The target is ribosomal protein HS6-type (S12/L30/L7a) from Clostridia.

Target sequence: MADRIYSFLGLATKAGKIVSGEESCERALKKSLVSLVIVAEDASHNTKKKFLDACKFRNVEFRIFGQKDILGKFTGKNIRSVVAILDKSFSKRLVELIDSSVNNGCGGEDIGKD

Starting antibody Fv, numbered sequentially along each chain: VH: QVQLQESGPGLVKPSQTLSLTCSFSGFSLTNSVVSVGWIRQPSGKGLEWLAYITSLDVKSYNPSLKSRLTISKDTSKNQVSLKITSVTAADTAVYFCARIINLVLDYWGQGTLVTVSS VL: DIQMTQSTSSLSASVGDRVTITCRASQRISMQLAWYQQKPGKAVKLLIYYASNLESGVPSRFSGSGSGTDYTLTISSLQQEDFATYFCQQFDDKPWTFGQGTKLEIK

Folding the sequences together gives this model.
């Protein structure tokens, strides 16, 4: 499941429908260009709070998903705490994949997962 | 001001389907970051998350109950519904609906008791 | 599933006391934790989101802290209206899970 999410991020990047990095994502949000923000699980608390609050204010979907290094890799960058999706169709599909994800945790066994 | 109200049958016989409706006001499931979810609490016990549905009709279910749960919405009526099939005594609980803003449950209804009994 | 443990099920305190309620996750939850207040016959109320952010309209005597697996809710000077049951909840992984609750009672 995580592989499909990262693959869709790669497709969105190739299509020119993604911006990444805190400053670029903030700018895109202010211009009302963003349909979804994804913040990495290992992003700082301040980064998560900043973008959660900004998305709530601007009525934009927000999710926590992935790791900084992997988000960077699939968006053609080094390390990225934040990515913003500029296309509604890609955003809807990414939300579907993220929200339907079960047992995508790292290395853990748990009762009630798959 | 945001308000949610649960409605349900009160009493359901074992093996039947439990149907719940959440009616809400002060927000809409049109084009927003808003989702509505269901949580239940058996008497004197902890809370258990059941499901949510997004404004984009994206659905997420508790995996332990997924085969018995169906969540749906009617955006024009400001309603979200939950069905639980094949109920047993273990499904006796107070059922809450709640508004979800980017995964946080910020407003809850007062709850409705459903008892599963012969 | 991520298990949320509130080690104290019931706690007695007096008005004016500082109260701390703890919550432990069975694995790291990246500060994706909320605290709720429940009173009989009332809607559940969100107090704290993302471990330390105070919800609008919640009195400043409430605060949250913690990281990794260990989280706390603090009430700095207990008021009469604060006697209730308090739950933590993680939203890092599905299913979302709650602690069993800590009932705060008048001493």
């Amino acid at each position: 499941m995580a592989d499909r999410i990262y693959s869709f991020l790669g497709l969105a990047t190739k299509a020119g429908k993604i911006v990444s990095g805190e400053e670029s994502c903030e700018r895109a949000l202010k211009k009302s260009l963003v349909s979804l923000v994804i913040v990495a699980e290992d992003a700082s608390h301040n980064t998560k709070k900043k973008f959660l609050d900004a998305c709530k204010f601007r009525n934009v979907e927000f999710r926590i998903f992935g790791q900084k290094d992997i988000l960077g890799k699939f968006t053609g960058k080094n390390i990225r705490s934040v990515v913003a999706i500029l296309d509604k169709s890609f955003s809807k599909r990414l939300v579907e994949l993220i929200d339907s994800s079960v047992n995508n945790g790292c290395g853990g066994e748990d009762i009630g997962k798959d | 001001q945001v308000q949610l109200q649960e409605s349900g049958p009160g009493l359901v016989k074992p093996s039947q389907t439990l149907s719940l409706t959440c009616s809400f006001s002060g927000f809409s499931l049109t084009n927003s970051v808003v989702s509505v979810g269901w949580i239940r609490q058996p008497s004197g016990k902890g809370l258990e998350w059941l499901a949510y549905i997004t404004s984009l009709d994206v659905k997420s279910y508790n995996p332990s109950l997924k085969s018995r749960l169906t969540i749906s919405k009617d955006t024009s009526k400001n309603q979200v519904s939950l069905k639980i099939t094949s109920v047993t005594a273990a499904d006796t609980a107070v059922y809450f609906c709640a508004r979800i803003i980017n995964l946080v449950l910020d407003y809850w209804g007062q709850g409705t008791l459903v008892t599963v009994s012969s | 599933d991520i298990q949320m443990t509130q080690s104290t099920s019931s706690l007695s305190a007096s008005v004016g006391d500082r109260v701390t309620i703890t919550c432990r996750a069975s694995q790291r939850i990246s500060m994706q934790l909320a605290w709720y207040q429940q009173k009989p016959g009332k809607a559940v109320k969100l107090l704290i989101y993302y471990a330390s952010n105070l919800e609008s309209g919640v009195p400043s005597r409430f605060s949250g802290s913690g990281s990794g697996t260990d989280y706390t809710l603090t009430i700095s000077s207990l008021q009469q209206e604060d006697f209730a049951t308090y739950f933590c909840q993680q939203f890092d992984d599905k299913p979302w899970t709650f602690g069993q609750g800590t009932k705060l009672e008048i001493k």

Nothing here is measured in a laboratory: the structures are computed, and each effect is judged from the predicted interface.

## Design 1: heavy-chain L56S

Heavy-chain L56S leaves predicted binding about the same. The leucine, in CDR-H2, rests against K92 on a target helix, while the smaller serine only grazes target K92 and E96. That packing seems to contribute little here. The starting design remains the current lead.

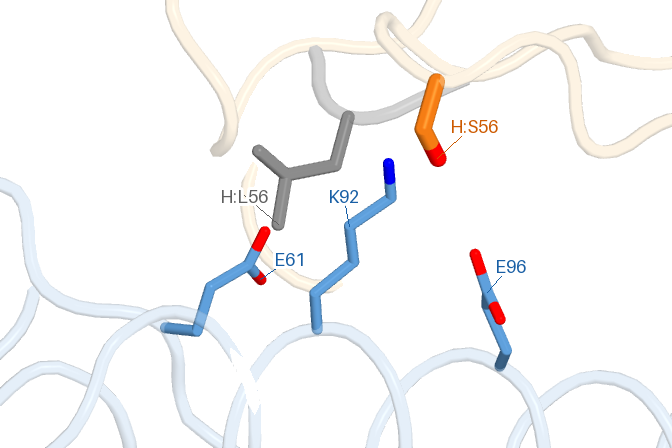
Heavy-chain L56S with target E61, K92 and E96, showing the old side chain in gray, the new one in orange and target residues in blue. Throughout, dashed lines are the polar contacts of just the one model drawn; the description keeps to bonds found in a majority of the models.

## Design 2: light-chain Y50G

With light-chain Y50G, predicted binding is weaker. This CDR-L2 tyrosine covers target L52, F62 and I64, a hydrophobic patch formed by a helix and a strand. With glycine, the complex cannot be modelled reliably. The likely cost is the loss of a broad ring that shields the patch from water, though glycine may also loosen the loop.

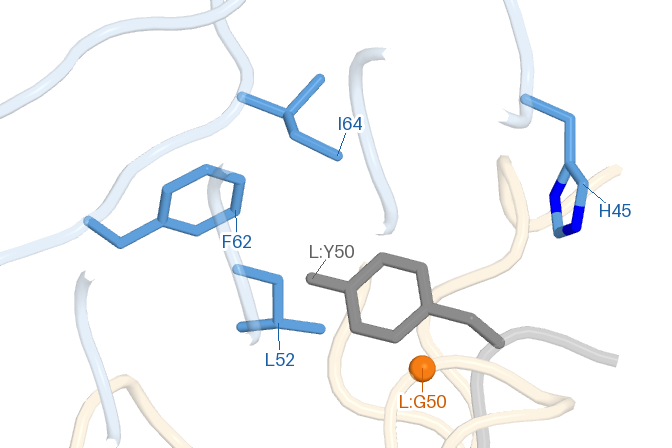
Light-chain Y50G with target H45, L52, F62 and I64.

## Design 3: heavy-chain V33I

Heavy-chain V33I is predicted to be harmless, but brings no gain and is not kept. Valine and isoleucine at this CDR-H1 position both lie against target N59, V60 and E61. The extra carbon appears to fit without reaching anything new. Elsewhere, heavy-chain D57 comes near the like-charged target D114.

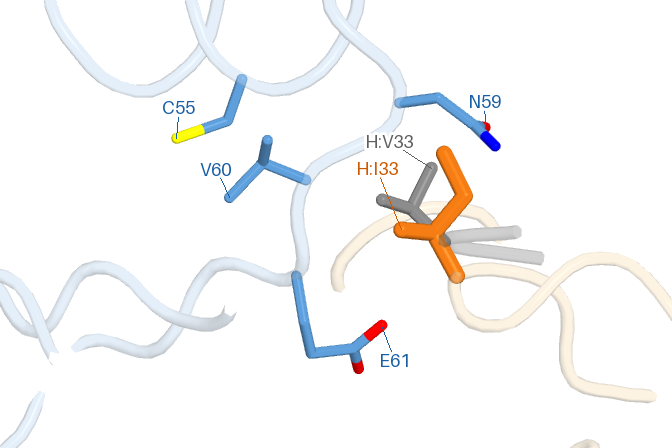
Heavy-chain V33I beside target C55, N59, V60 and E61.

## Design 4: light-chain Y49K

The framework replacement light-chain Y49K scores below the current lead. The tyrosine leans on L52 in a target helix, whereas the lysine design yields no dependable binding geometry. A flexible, charged side chain is plausibly a poor substitute for a ring beside this leucine.

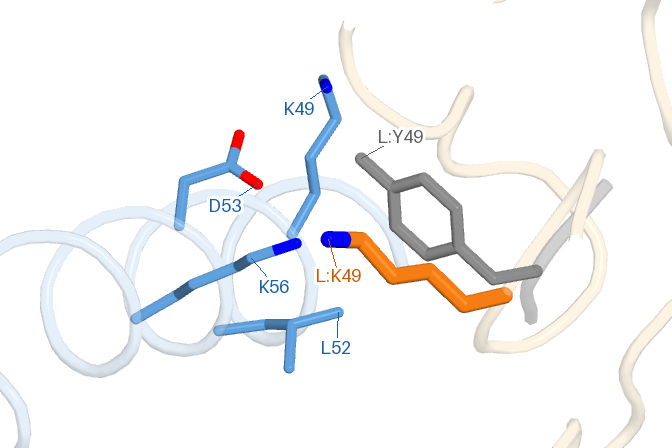
Light-chain Y49K with target K49, L52, D53 and K56.

## Design 5: heavy-chain Y52F

Heavy-chain Y52F is expected to reduce affinity. The CDR-H2 tyrosine makes only marginal contact with target D99, yet removing its hydroxyl leaves the antibody's placement uncertain. The hydroxyl may have a polar or structural role, but so faint a contact does not explain the result.

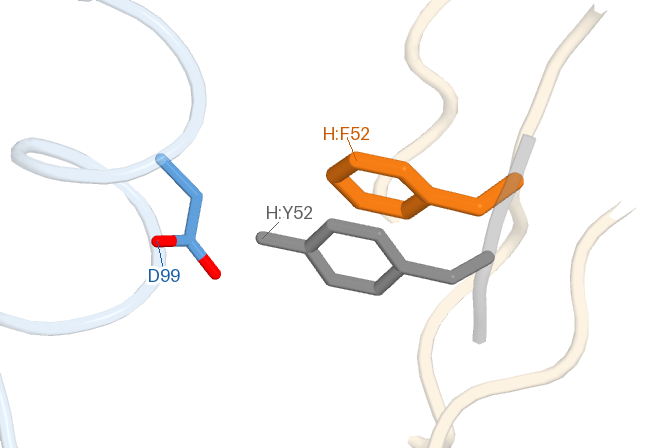
Heavy-chain Y52F near target D99.

## Design 6: light-chain Q32R

Predicted affinity is lower with light-chain Q32R. In CDR-L1, the glutamine sits against I64 on the target strand. The arginine model is too uncertain for its contacts to be read, but a longer, charged side chain may be hard to accommodate next to the hydrophobic patch.

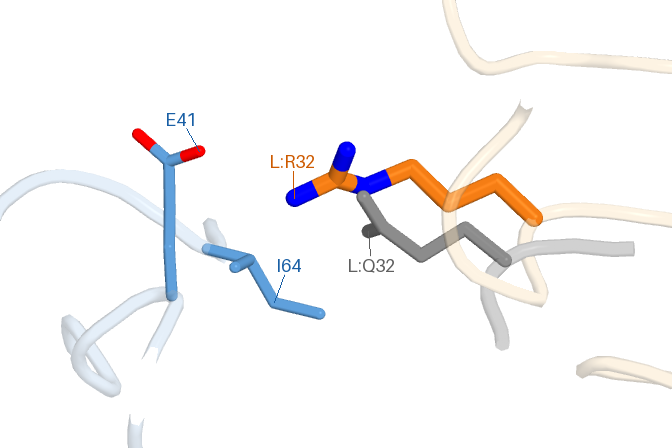
Light-chain Q32R with target E41 and I64.

## Design 7: heavy-chain N31D

Heavy-chain N31D scores about level with the current lead and is not adopted. The CDR-H1 asparagine just brushes N59 in a target loop, and aspartate forms a hydrogen bond to it. A new hydrogen bond need not bring a net gain, perhaps because both partners give up bonds to water to make it.

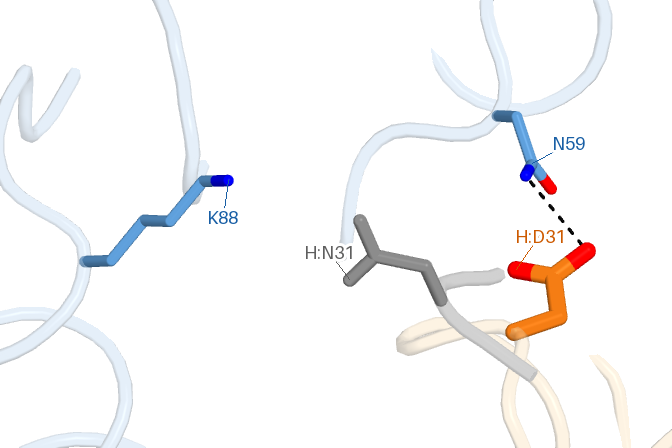
Heavy-chain N31D with target N59 and K88.

## Design 8: heavy-chain S32L

Predicted affinity hardly changes with heavy-chain S32L. The CDR-H1 serine scarcely reaches target E61; the leucine instead packs against target K88, and the antibody shifts on the target. The new packing may simply trade one comparable arrangement for another. The starting design is still the current lead.

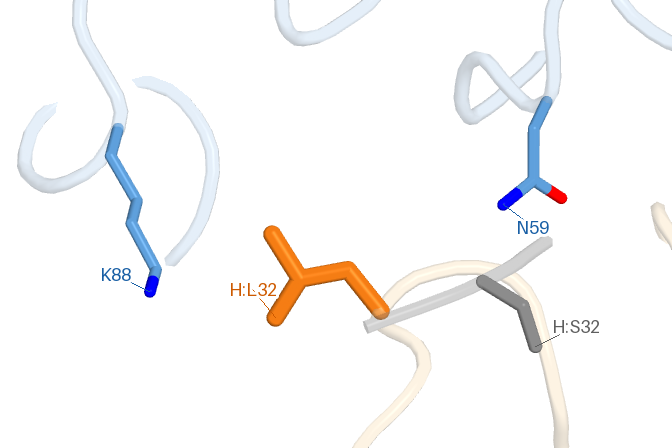
Heavy-chain S32L beside target N59 and K88.

## Design 9: light-chain D92K

Light-chain D92K makes predicted binding stronger. The CDR-L3 aspartate has no consistent contact with the target, while the lysine lightly touches target E41 and V102, and the binding orientation shifts. Reversing the charge near the acidic E41 may make the approach more favorable, although no salt bridge appears and these light contacts do not settle the cause. This design becomes the current lead.

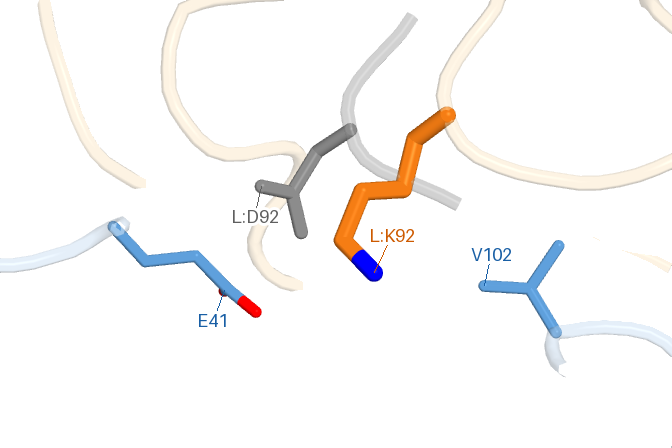
Light-chain D92K with target E41 and V102.

## Design 10: light-chain K94Y

Light-chain K94Y scores far below the current lead. This CDR-L3 lysine, which hydrogen-bonds to the backbone of target D99 in the starting design, lies against target N103 in the current lead. With tyrosine, no trustworthy arrangement emerges. A rigid, neutral ring may lack the flexibility or positive charge that suits this part of the target.

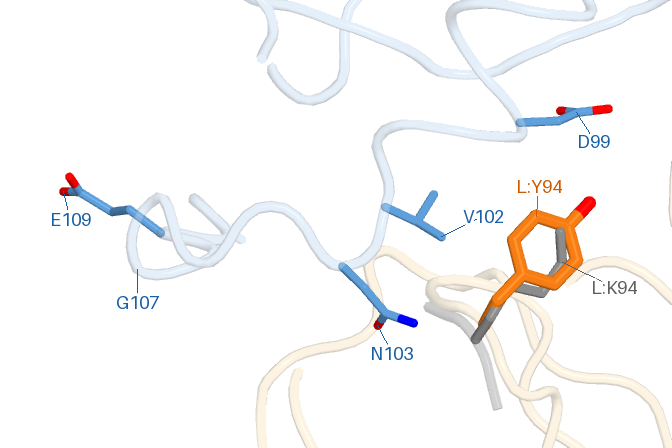
Light-chain K94Y with target D99, V102, N103, G107 and E109.

## Design 11: heavy-chain L56S

Made in the presence of light-chain D92K, heavy-chain L56S is expected to enhance affinity. The leucine again packs against target K92, and the serine hardly reaches it, so the contacts do not explain the gain. The shifted orientation may favor a smaller or more polar residue here. A replacement that is neutral in one background can thus be predicted to help in another. The current lead now carries light-chain D92K + heavy-chain L56S.

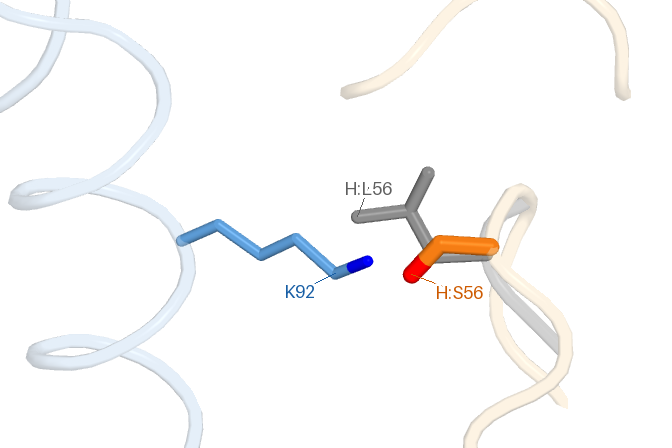
Heavy-chain L56S beside target K92.

## Design 12: light-chain Y49K

In this background, light-chain Y49K gives much weaker predicted binding. The tyrosine now packs against target L52 and K56 and also hydrogen-bonds to K56. Lysine keeps the L52 contact but places its positive charge near K56, probably turning an attraction into a repulsion. Two interactions appear elsewhere, a salt bridge from heavy-chain D106 to target K56 and a hydrogen bond from light-chain N53 to target D53, but they do not make up the loss.

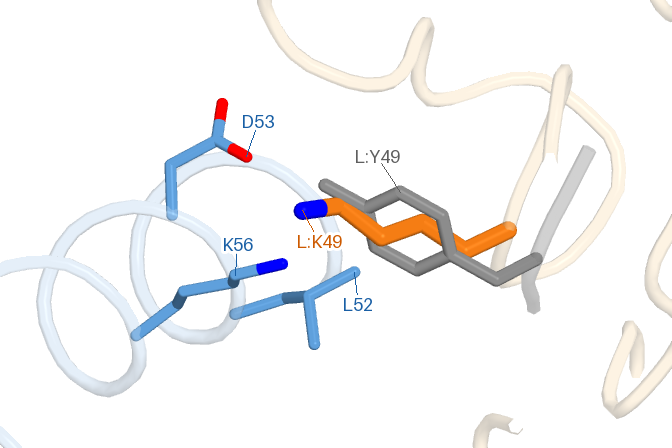
Light-chain Y49K with target L52, D53 and K56.

## Design 13: light-chain Q32M

Light-chain Q32M is predicted to be harmless, and the current lead stays as it is. Methionine meets target I64 just as glutamine does. Taken with the arginine result, this suggests that the position needs an uncharged side chain of about this size, and that the glutamine amide is dispensable.

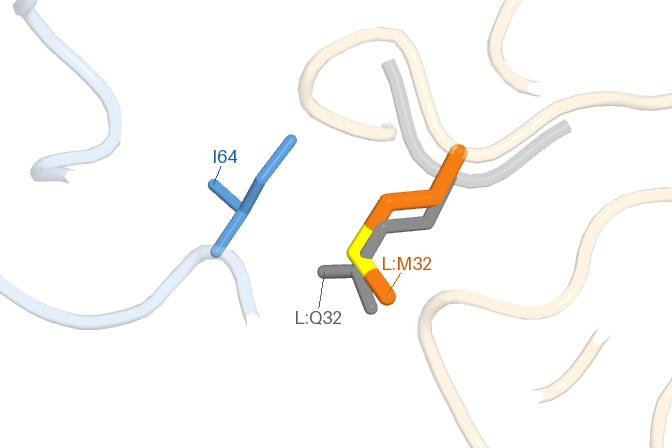
Light-chain Q32M beside target I64.

## Design 14: heavy-chain N31D

Heavy-chain N31D again leaves predicted binding essentially unchanged and is not carried forward. In the current lead, the asparagine already hydrogen-bonds to target N59, and aspartate preserves that bond. Either short polar side chain seems to serve, with no evident benefit from the charge.

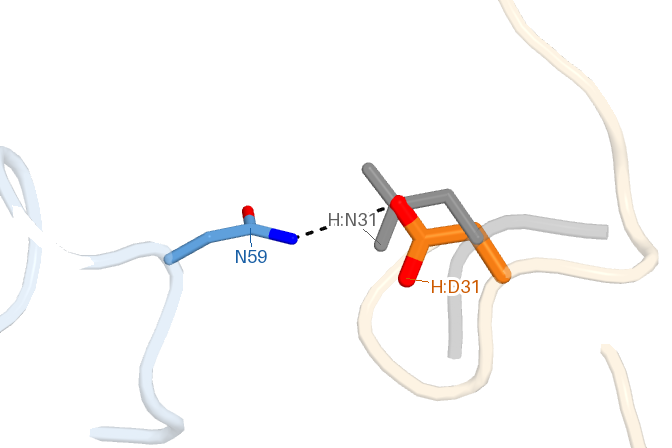
Heavy-chain N31D beside target N59.

## Design 15: heavy-chain N102W

Predicted affinity is far lower with heavy-chain N102W. The CDR-H3 asparagine packs against target F62 and hydrogen-bonds both to its backbone and to target R63. Tryptophan spreads over target C55, K56, E61 and F62 and bonds to the backbone of V60 instead. Although it touches more of the target, it loses both original hydrogen bonds. A precise polar fit to the strand appears to matter more than added surface.

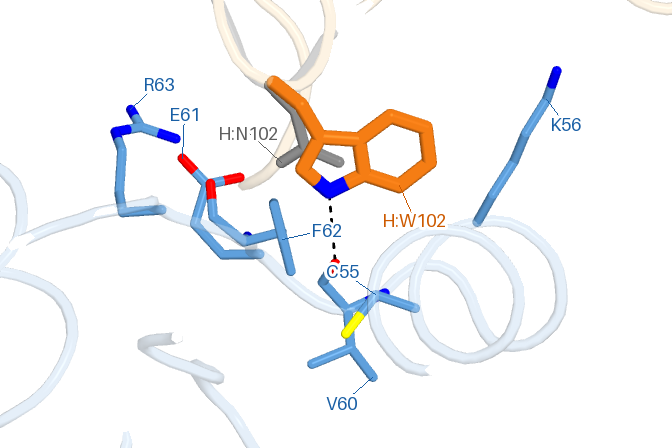
Heavy-chain N102W with target C55, K56, V60, E61, F62 and R63.

## Design 16: light-chain Y49W

Light-chain Y49W is expected to reduce affinity sharply. Tryptophan still lies against target K56, but loses tyrosine's hydrogen bond to it and the packing on target L52. Farther away, heavy-chain N31 loses its bond to target N59, while light-chain K94 gains contact with target N103. Since both lysine and tryptophan fare poorly, the site seems to depend on tyrosine's particular combination of ring size and hydroxyl.

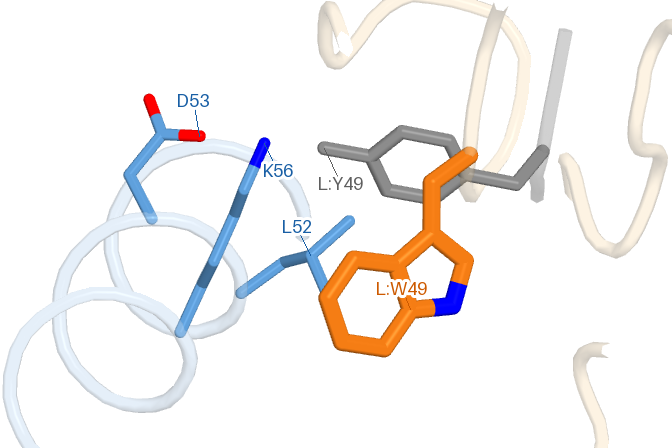
Light-chain Y49W with target L52, D53 and K56.

## Design 17: heavy-chain S60Y

Heavy-chain S60Y scores above the current lead and is kept. The CDR-H2 serine hydrogen-bonds to E109, near the end of the target chain, whereas tyrosine packs against target D99 in a helix. A broad ring resting on a helix may be worth more than a hydrogen bond to a possibly mobile tail.

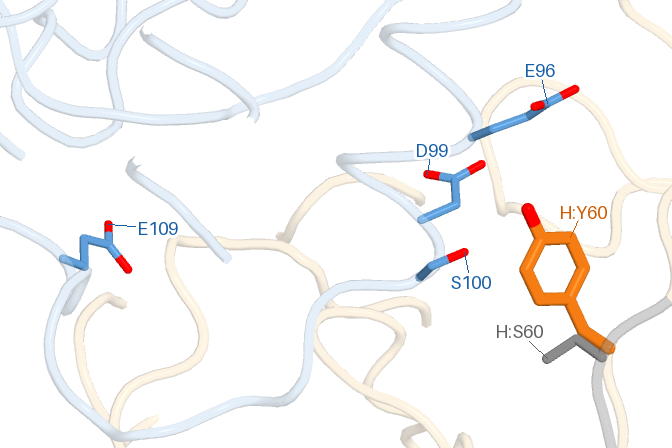
Heavy-chain S60Y with target E96, D99, S100 and E109.

## What the predictions favor

The best design overall is light-chain D92K + heavy-chain L56S + heavy-chain S60Y. Its predicted binding is much stronger than that of the starting design, and its interface is modelled with confidence.

Final sequence: VH: QVQLQESGPGLVKPSQTLSLTCSFSGFSLTNSVVSVGWIRQPSGKGLEWLAYITSSDVKYYNPSLKSRLTISKDTSKNQVSLKITSVTAADTAVYFCARIINLVLDYWGQGTLVTVSS VL: DIQMTQSTSSLSASVGDRVTITCRASQRISMQLAWYQQKPGKAVKLLIYYASNLESGVPSRFSGSGSGTDYTLTISSLQQEDFATYFCQQFKDKPWTFGQGTKLEIK

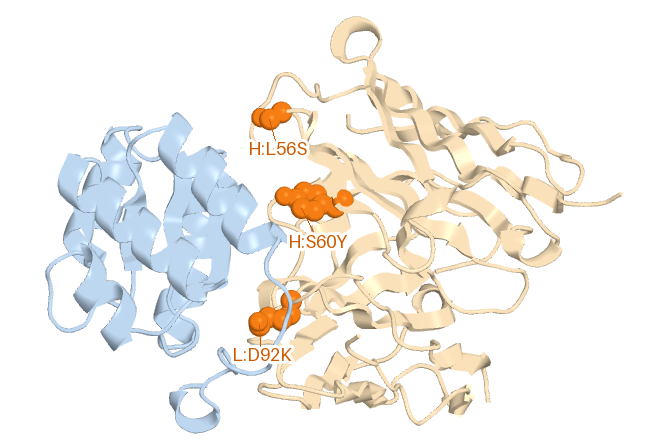
The whole final complex, with the target in pale blue, the antibody in pale orange and the side chains that differ from the start as orange spheres.

The predictions favor a binder that covers the target's hydrophobic patch at L52, F62 and I64 and hydrogen-bonds to the strand backbone at F62. Light-chain Y50 supplies a ring over the patch, and light-chain Y49 joins packing on target L52 with a hydrogen bond to target K56. Light-chain position 32 suits an uncharged, medium-sized residue, either glutamine or methionine. Heavy-chain N102 provides the compact polar side chain that meets the backbone.

Around this core, the modelled interface places heavy-chain L103 against target R63 and heavy-chain V58 against target E96. Light-chain S30, S52 and N53 hydrogen-bond to target E41, H45 and K49, respectively, and light-chain E55 forms a salt bridge with target K56. None of these antibody positions is varied, so their individual importance is unknown.

Elsewhere, the predictions favor lysine at light-chain positions 92 and 94, tyrosine at heavy-chain positions 52 and 60, and serine at heavy-chain position 56 once light-chain K92 is present. Heavy-chain positions 31 to 33 tolerate the replacements tried, without gain.

The changes predicted to be harmful are stripping the ring from the hydrophobic patch, placing positive charge beside target K56 or I64, and putting tryptophan where a smaller residue already makes well-placed hydrogen bonds. The predictions also argue against removing the hydroxyl of heavy-chain Y52 or exchanging light-chain K94 for tyrosine.